# Designing an antibody Fv against a DnaA N-terminal domain-containing protein

## The two sequences and the site

The target is a DnaA N-terminal domain-containing protein from Bacteroidota, and the binder is an antibody Fv.

Target: MTALTVWNNCLSFVKDNIQLQAYKTWFEPIIPIKLQDNILSVQVPSKFFYEWLEEHYVKLLKVALTKELGKDAKLVYIIKMENNYGK

Starting design, heavy and light chains: VH: DVKLVESGGGLVKLGGSLKLSCAASGFTFLAYWMSWVRQTPEKRLELVAVIQVLDGDTYYPDTVKGRFTISRDNAQNTLYLQMSSLKSEDTALYYCARDKHGIWGAFAYWGQGTTLTVSS VL: DVVMTQTPLSLPVSLGDQASISCRSSQSLVYSPDYIYLHWYLQKPGQSPKLLIYKASRRASGVPDRFSGSGSGTDFTLKISRVEAEDLGVYFCSQDRYLPPTFGGGTKLEIK

Modelled complex:
Amino acid sequence: MTALTVWNNCLSFVKDNIQLQAYKTWFEPIIPIKLQDNILSVQVPSKFFYEWLEEHYVKLLKVALTKELGKDAKLVYIIKMENNYGK
Amino acid sequence: DVKLVESGGGLVKLGGSLKLSCAASGFTFLAYWMSWVRQTPEKRLELVAVIQVLDGDTYYPDTVKGRFTISRDNAQNTLYLQMSSLKSEDTALYYCARDKHGIWGAFAYWGQGTTLTVSS
Amino acid sequence: DVVMTQTPLSLPVSLGDQASISCRSSQSLVYSPDYIYLHWYLQKPGQSPKLLIYKASRRASGVPDRFSGSGSGTDFTLKISRVEAEDLGVYFCSQDRYLPPTFGGGTKLEIK
Repeated sequence: MTALTVWNNCLSFVKDNIQLQAYKTWFEPIIPIKLQDNILSVQVPSKFFYEWLEEHYVKLLKVALTKELGKDAKLVYIIKMENNYGK
Repeated sequence: DVKLVESGGGLVKLGGSLKLSCAASGFTFLAYWMSWVRQTPEKRLELVAVIQVLDGDTYYPDTVKGRFTISRDNAQNTLYLQMSSLKSEDTALYYCARDKHGIWGAFAYWGQGTTLTVSS
Repeated sequence: DVVMTQTPLSLPVSLGDQASISCRSSQSLVYSPDYIYLHWYLQKPGQSPKLLIYKASRRASGVPDRFSGSGSGTDFTLKISRVEAEDLGVYFCSQDRYLPPTFGGGTKLEIK
């Protein structure tokens, strides 16, 4: 399975469990990058997005990821530092 | 328990090179950003380098860019700082640090530090 | 780079006093009302820095409630309601809204 396929399956679960505006705001900007050894890496637009997801959606994302990759699955966030600290 | 242990400090001549190590344990190393922060003899704190452990993306302030390289060995859970073209202003206590939430900036975990002294 | 300015540089106190330390940044550290990228550390003599307050006002784990952080925009304050001996050391503010993350010059809290 690819990172894109796994992430799209996670998003289908997420869509069913949150309001549409929250989904569009917090999940649509996320880009799947790589899947290796049950570690899914996704790029988020900023440090703020990461911290918001960790504070508000960590349990939901863990459930979604466990369904796709099993209990040992990990979600790792990539934040490109120059993109976060632009102007 | 999160544990960070720096090593490799010492006395080096101007223009010389030295590689620092930080042994990390108590957390999933690949999931985090790791940083080097130094403290000068005047006690000023300065971020020196940051790495996203998984993908290797790095950041350096201009004061060290081109002279310092942060790297890691994921099999050994070890962070490195390769320093070259050393200047007297590089004399400092070098800390390995990890953010509270796993990225950078709110450093909740620090090692004990290792000292670099640059002499003429 | 964002300049972080702390005042005072040295703050002599008696045990039991209230202490107040100021930090000013050259740019706003507010991303949103709940996400203010200003942090406070205490470095006790001979020790590594310890995170006290993050996001301007949130106490780190194990930090007593006599420590409080406040402020927004570019002006921030750390208060200690009743200074105890274990509170002595150097206090640093820092910002990580902008690269590079930068630190204030420190405020030494010491006994009169």

Residues labelled heavy or light belong to the binder, and the rest belong to the target. Numbering runs sequentially along each chain as shown. All structures and binding effects here are computed predictions; none has been measured.

The site has three parts. A helix offers Lys47, Phe48, Tyr50, Glu51, Trp52 and Glu55, a mix of aromatic and charged groups. Beside it lie strands with Ile39, Lys74, Val76 and Ile79, and a loop with Met81 and Tyr85. In the starting model, the first two heavy loops cover the strands and Met81, heavy CDR-H3 reaches Lys47 and Tyr50, and the light chain covers the helix.

## Heavy loops on the strands, light loops on the helix

Problem: What do acidic side chains do at two aromatic positions? The first variant makes the replacements heavy Trp33 to Glu and light Tyr31 to Asp. Heavy Trp33 packs against Ile79 and Met81; light Tyr31 packs against Phe48.

Solution: The pair is predicted to be strongly damaging, so the starting design remains the current lead. The model no longer places the binder reliably, so new contacts cannot be read. A likely reason is that negative charge suits these nonpolar target side chains poorly.

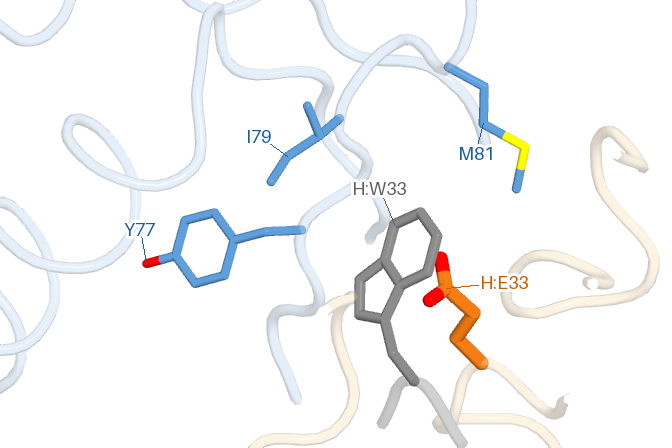
Heavy Trp33 to Glu, with the old side chain in gray, the new one in orange and target residues Tyr77, Ile79 and Met81 in blue. Only one of the repeated predictions is pictured each time, with dashes for its possible hydrogen bonds; the text goes by what most predictions agree on, which may be fewer bonds.

Problem: Can bulk be added on one chain and removed on the other? This variant combines heavy Val50 to Tyr with light Tyr35 to Thr. Heavy Val50 packs on Met81. Light Tyr35 packs on Phe48 and Trp52 and hydrogen-bonds to Glu55.

Solution: Predicted binding is reduced, and the lead stays. Heavy Tyr50 still meets Met81, but light Thr35 keeps only Phe48. Heavy Tyr59 also loses Met81, and heavy Trp104 loses Lys47. The small Thr probably cannot replace the aromatic surface of Tyr.

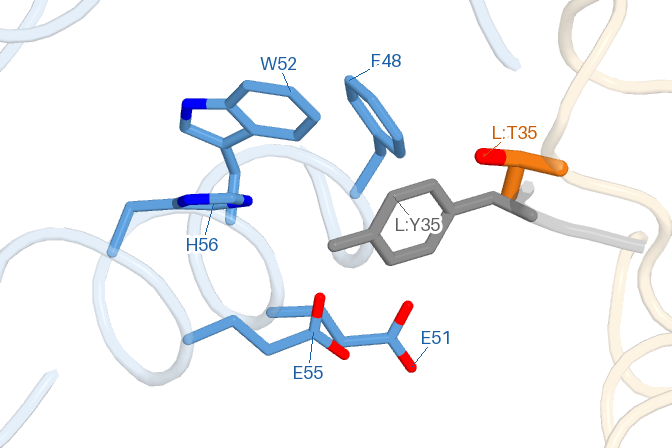
Light Tyr35 to Thr beside target residues Phe48, Glu51, Trp52, Glu55 and His56.

Problem: How do smaller or more polar groups fare in CDR-H2? The replacements are heavy Gln52 to Thr and heavy Leu54 to Asn. Heavy Gln52 only grazes Tyr77, while heavy Leu54 packs on Val76.

Solution: Predicted affinity decreases sharply, and the lead is unchanged. The binder's placement is too uncertain to list new contacts. Polar Asn is probably a poor partner for nonpolar Val76.

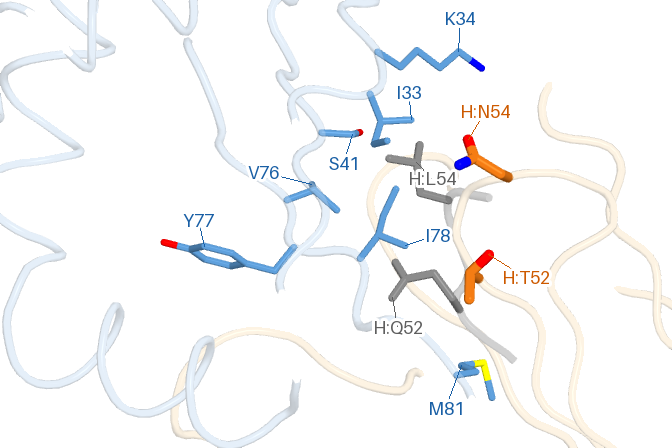
Heavy Gln52 to Thr and heavy Leu54 to Asn near target residues Ile33, Lys34, Ser41, Val76, Tyr77, Ile78 and Met81.

Problem: Can a flexible side chain replace an aromatic one, and an aromatic one replace a charge? The variant carries heavy Tyr59 to Met and light Lys55 to Tyr. Heavy Tyr59 packs on Met81; light Lys55 forms a salt bridge with Glu51.

Solution: This pair is predicted to be highly damaging and is not carried forward. No dependable arrangement emerges. Tyr cannot supply the positive charge that Lys offers Glu51, which may account for part of the loss.

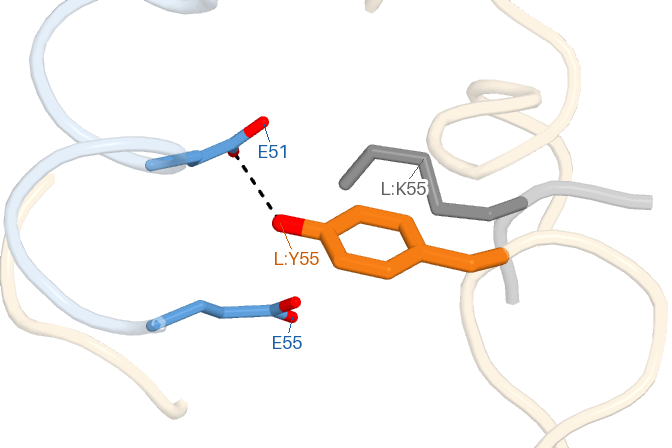
Light Lys55 to Tyr beside target residues Glu51 and Glu55.

## Around the rim

Problem: What follows when four positions gain larger side chains together? They are heavy Thr28 to Trp, Ala31 to Ile, Asp57 to Tyr and Gly105 to Arg. Thr28 packs on Lys74. The others make only slight contact: Ala31 with Val76, Asp57 with Ile79, Lys80 and Met81, and Gly105 with Lys47.

Solution: Predicted binding is greatly reduced, and the lead holds. The binder's position is unreliable, so no single replacement can be blamed. Crowding from so much added bulk is one plausible reason.

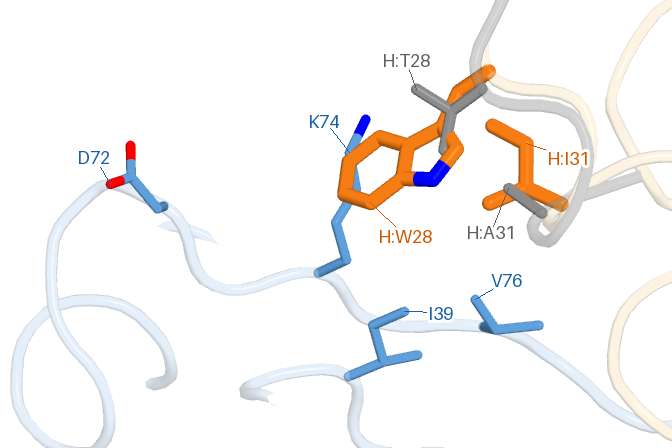
Heavy Ala31 to Ile and heavy Thr28 to Trp, laid onto the earlier design's pose, with target residues Ile39, Asp72, Lys74 and Val76.

Problem: What if light Tyr37 becomes Lys and light Arg58 becomes Trp? Light Tyr37 packs on Lys47 and Glu51 and hydrogen-bonds to Glu51. Light Arg58 forms a salt bridge with Glu55.

Solution: Predicted affinity is far lower, and the lead remains. Again the model gives no trustworthy contacts. Trp at position 58 lacks the positive charge that pairs with Glu55, a likely part of the cost.

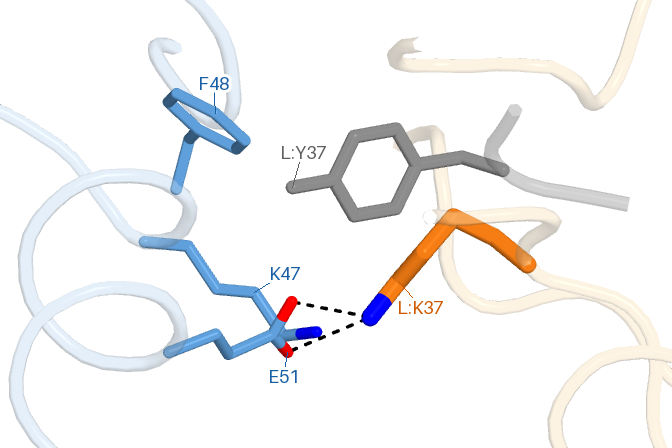
Light Tyr37 to Lys beside target residues Lys47, Phe48 and Glu51.

## CDR-H3 over the helix

Problem: Can the CDR-H3 tip be rebuilt? This variant has heavy His101 to Arg, Ile103 to Asn and Trp104 to Phe, plus light Ser32 to Ala. His101 hydrogen-bonds to Tyr50 through its backbone. Ile103 packs on Lys47, Tyr50 and Ile79. Trp104 packs on Lys47 and Tyr85, hydrogen-bonds to Tyr85, and bonds to Lys47 through its backbone. Light Ser32 only brushes Phe48.

Solution: The set is predicted to be advantageous, and all four replacements enter the current lead. Arg101 lightly touches Tyr50, Asn103 packs on Tyr50, and Phe104 packs on Met81 and Tyr85 while keeping the backbone bond to Lys47. Light Ala32 now packs on Phe48. Contacts are both gained and lost, so they do not clearly explain the improvement.

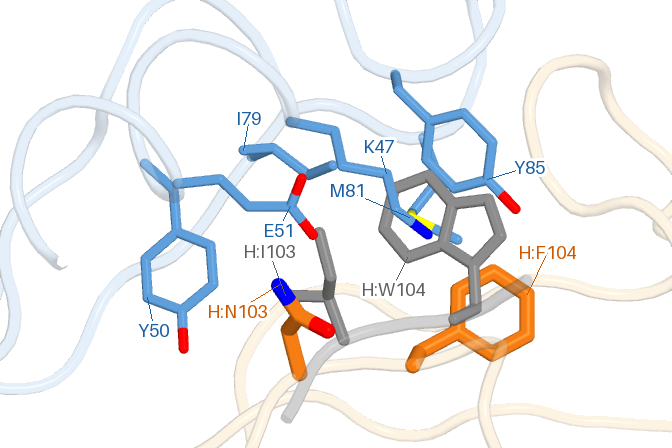
Heavy Trp104 to Phe and heavy Ile103 to Asn near target residues Lys47, Tyr50, Glu51, Ile79, Met81 and Tyr85.

Problem: What does a less polar set do? The replacements are heavy Ala31 to Ile, Arg101 to Asn and Asn103 to Pro, with light Tyr35 to Phe. Ala31 lightly touches Ile39, Lys74 and Val76; Arg101 grazes Tyr50; Asn103 packs on Tyr50. Light Tyr35 packs on Phe48, Glu51, Trp52 and Glu55.

Solution: Predicted binding is reduced, and the lead is kept. Ile31 packs more fully on the same three residues, Asn101 gains a backbone bond to Tyr50, Pro103 adds Ile79 and a backbone bond to Lys47, and light Phe35 keeps its neighbors. Contacts from heavy Thr28, Trp33 and Gln52 disappear, however. Losing the positive charge of Arg101 near an acidic helix may also matter.

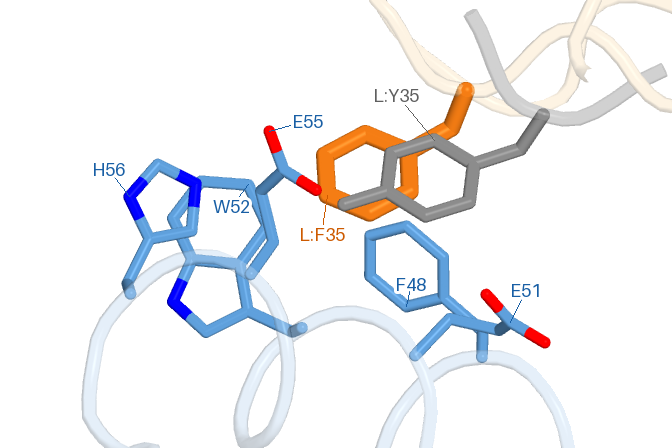
Light Tyr35 to Phe beside target residues Phe48, Glu51, Trp52, Glu55 and His56.

## Back to the strands and Met81

Problem: Can two CDR-H2 side chains be trimmed? Here heavy Thr58 becomes Ala and heavy Tyr59 becomes Val. Thr58 scarcely reaches Met81, while Tyr59 packs on it.

Solution: The trimmed variant has lower predicted affinity and is set aside. Ala58 has no lasting contact, and Val59 still packs on Met81. Heavy Trp33, Gln52 and Leu54 each lose a strand contact. The smaller side chains probably support this region less well.

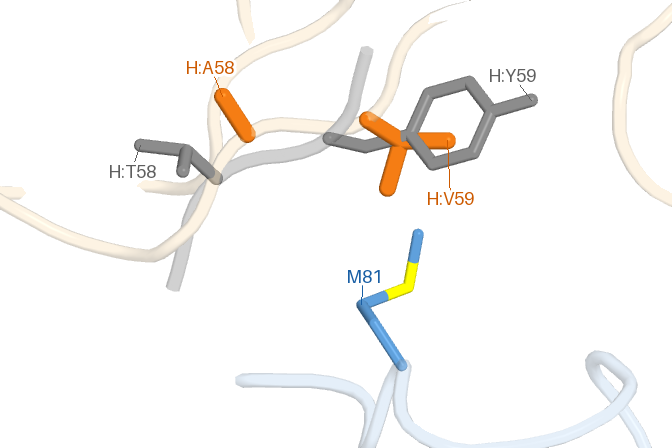
Heavy Tyr59 to Val and heavy Thr58 to Ala near target residue Met81.

Problem: Can another aromatic serve at heavy 33 while a charge is added at heavy 105? The replacements are Trp33 to Tyr and Gly105 to Lys. Trp33 packs on Ile79 and Met81 and hydrogen-bonds to the backbone of Tyr77. Gly105 barely meets Lys47.

Solution: Predicted binding is reduced, so the lead does not change. Tyr33 keeps Met81 but bonds to the backbone of Ile79 instead. Lys105 gains packing and a salt bridge with Glu51, and heavy Val50 regains Met81. These gains leave the poorer outcome unexplained.

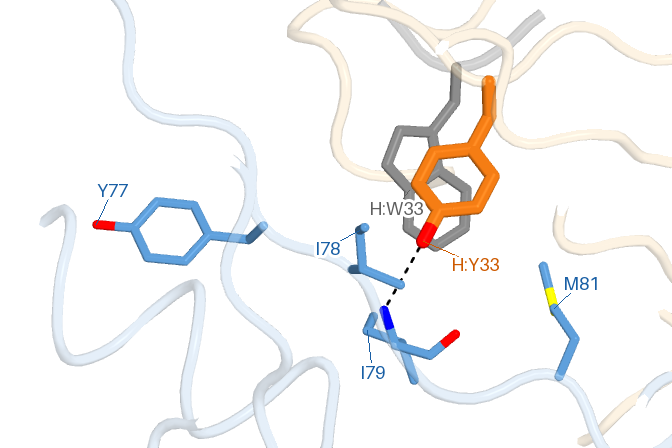
Heavy Trp33 to Tyr beside target residues Tyr77, Ile78, Ile79 and Met81.

Problem: What happens with less bulk at heavy 31 and more at light 37? The variant pairs heavy Ala31 to Gly with light Tyr37 to Trp. Ala31 lightly touches Ile39, Lys74 and Val76; light Tyr37 packs on Lys47 and Glu51 and hydrogen-bonds to Glu51.

Solution: It is predicted to be severely damaging, and neither replacement is retained. The modelled placement is not dependable. Trp is bulkier than Tyr and lacks its hydroxyl, so it may fit poorly beside Glu51.

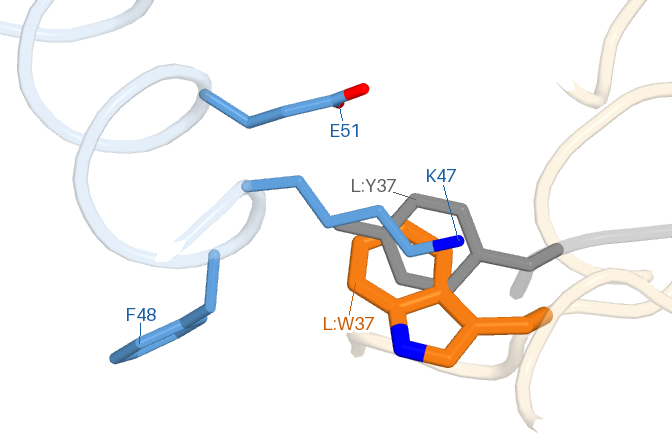
Light Tyr37 to Trp beside target residues Lys47, Phe48 and Glu51.

Problem: Does heavy 33 need an aromatic at all? Heavy Trp33 becomes Pro, and light Arg97 becomes Leu. Trp33 still has its Ile79 and Met81 packing and its bond to the backbone of Tyr77; light Arg97 hardly meets Tyr85.

Solution: Predicted affinity increases, and both replacements join the current lead. Pro33 has no steady contact, and Leu97 still only skims Tyr85. Elsewhere, heavy Ala31 packs on Lys74, Val50 on Met81 and Arg101 on Tyr50, while light Asp96 loses a backbone bond to Tyr85. The benefit may come from this resettling, but its cause is unclear.

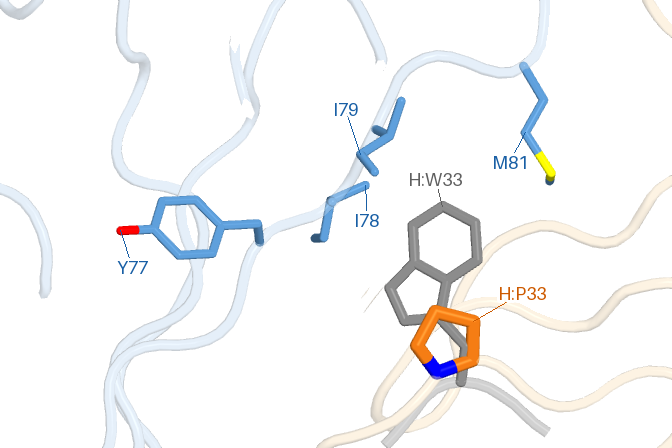
Heavy Trp33 to Pro near target residues Tyr77, Ile78, Ile79 and Met81.

## Light-chain anchors and the CDR-H3 turn

Problem: Can charges replace two light-chain anchors? The replacements are light Tyr35 to Arg and light Leu99 to Glu. Tyr35 packs on Phe48, Glu51, Trp52 and Glu55 and hydrogen-bonds to Glu55. Leu99 packs on Met81 and Glu82, with a backbone bond to Asn83.

Solution: Predicted binding is much reduced, and the lead stands. Arg35 gains salt bridges with Glu51 and Glu55 but loses Trp52. Glu99 shifts to Asn84 and Tyr85, and heavy-chain contacts with Met81 and Glu51 are lost. The new charge pairs probably do not repay the lost nonpolar packing.

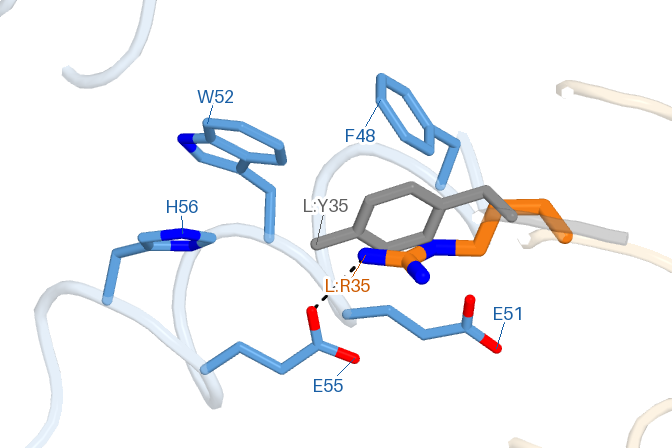
Light Tyr35 to Arg beside target residues Phe48, Glu51, Trp52, Glu55 and His56.

Problem: What if heavy Val53 becomes Ala and heavy Lys100 becomes Tyr? Val53 packs on Val76; Lys100 has no steady target contact.

Solution: The pair is predicted to be advantageous and is carried forward. Ala53 only lightly touches Val76, Tyr77 and Ile78, and Tyr100 just reaches Glu51. Heavy Leu54 now packs on Val76 and Arg101 on Glu54, though Ala31 loses Lys74. Smaller Ala53 may leave room for Leu54.

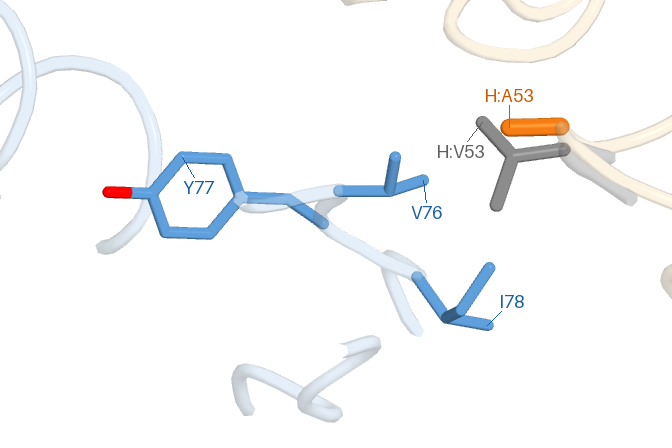
Heavy Val53 to Ala near target residues Val76, Tyr77 and Ile78.

Problem: Can the CDR-H3 glycine carry a side chain? Heavy Gly102 becomes Tyr, and light Tyr37 becomes Val. Gly102 makes a backbone bond to Tyr50; light Tyr37 packs on Phe48 and Glu51 and hydrogen-bonds to Glu51.

Solution: Predicted affinity falls steeply, leaving the lead in place. Tyr102 packs on Tyr50 and Glu54 but loses the backbone bond, while Val37 merely grazes Phe48. Light Tyr35 gains a bond to Glu51, yet heavy Arg101 loses Glu54 and its salt bridge with Glu55. Bulky Tyr102 may be displacing Arg101.

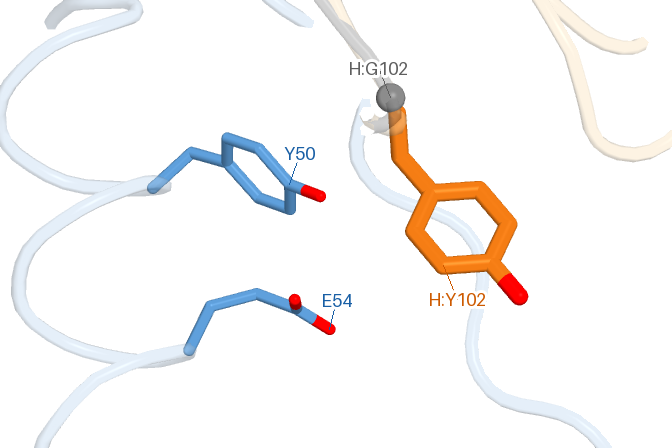
Heavy Gly102 to Tyr beside target residues Tyr50 and Glu54.

Problem: What do a new charge and three earlier side chains do in the present setting? The replacements are heavy Leu30 to Arg, Ala53 to Val and Asn103 to Ile, with light Ala32 to Ser. Leu30 packs on Ile39; Ala53 lightly touches the strand; Asn103 packs on Lys47 and Tyr50 and hydrogen-bonds to Glu51; light Ala32 packs on Phe48.

Solution: The variant has lower predicted affinity, and the lead is retained. Arg30 adds a bond to the backbone of Asp37, Val53 packs on Val76 and Ile78, and Ile103 gains Ile79 but loses the Glu51 bond. Light Ser32 barely meets Phe48, and heavy Leu54 loses Val76. Nonpolar Ile103 cannot replace the polar link to Glu51, a possible factor.

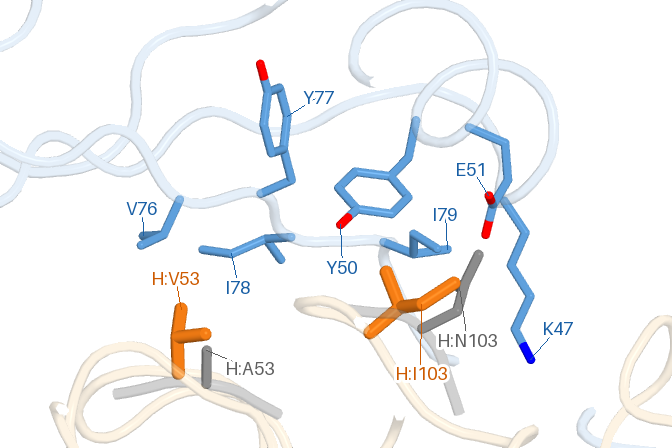
Heavy Asn103 to Ile and heavy Ala53 to Val near target residues Lys47, Tyr50, Glu51, Val76, Tyr77, Ile78 and Ile79.

## The best design

The best design is the lead that gained heavy Ala53 and Tyr100. It also carries heavy Pro33, Arg101, Asn103 and Phe104, with light Ala32 and Leu97. Its predicted affinity is far higher than that of the starting design.

Best design, heavy and light chains: VH: DVKLVESGGGLVKLGGSLKLSCAASGFTFLAYPMSWVRQTPEKRLELVAVIQALDGDTYYPDTVKGRFTISRDNAQNTLYLQMSSLKSEDTALYYCARDYRGNFGAFAYWGQGTTLTVSS VL: DVVMTQTPLSLPVSLGDQASISCRSSQSLVYAPDYIYLHWYLQKPGQSPKLLIYKASRRASGVPDRFSGSGSGTDFTLKISRVEAEDLGVYFCSQDLYLPPTFGGGTKLEIK

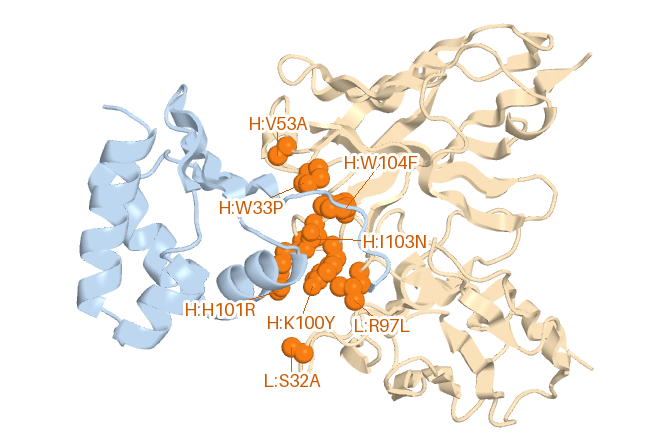
The whole final complex, with the target in pale blue, the binder in pale orange and side chains that differ from the start as orange spheres.

## What this target wants from a binder

Every variant combined replacements, so these lessons are what the predictions favor, not proof for any single position.

On the helix, favor aromatic side chains that can also hydrogen-bond: light Tyr35 and Tyr37 meet Phe48, Trp52, Glu51 and Glu55, and every variant that replaced either one fared worse. Keep positive charge at light Lys55 and Arg58, opposite Glu51 and Glu55.

In CDR-H3, the predictions favor Arg101 near the acidic helix, flexible Gly102, polar Asn103 for Glu51 and aromatic Phe104 for Lys47, Ile79 and Met81. Avoid bulk at 102, and be wary of Arg or Lys at 105.

On the strands and Met81, keep nonpolar Leu54 and aromatic Tyr59, with small Ala31 and Ala53 beside them. Heavy 33 need not be aromatic: Pro appears in an improved variant, while Glu and Tyr appear in poorer ones. Avoid acidic groups against the nonpolar patches, and do not count contacts alone, since several variants gained some and still fared worse.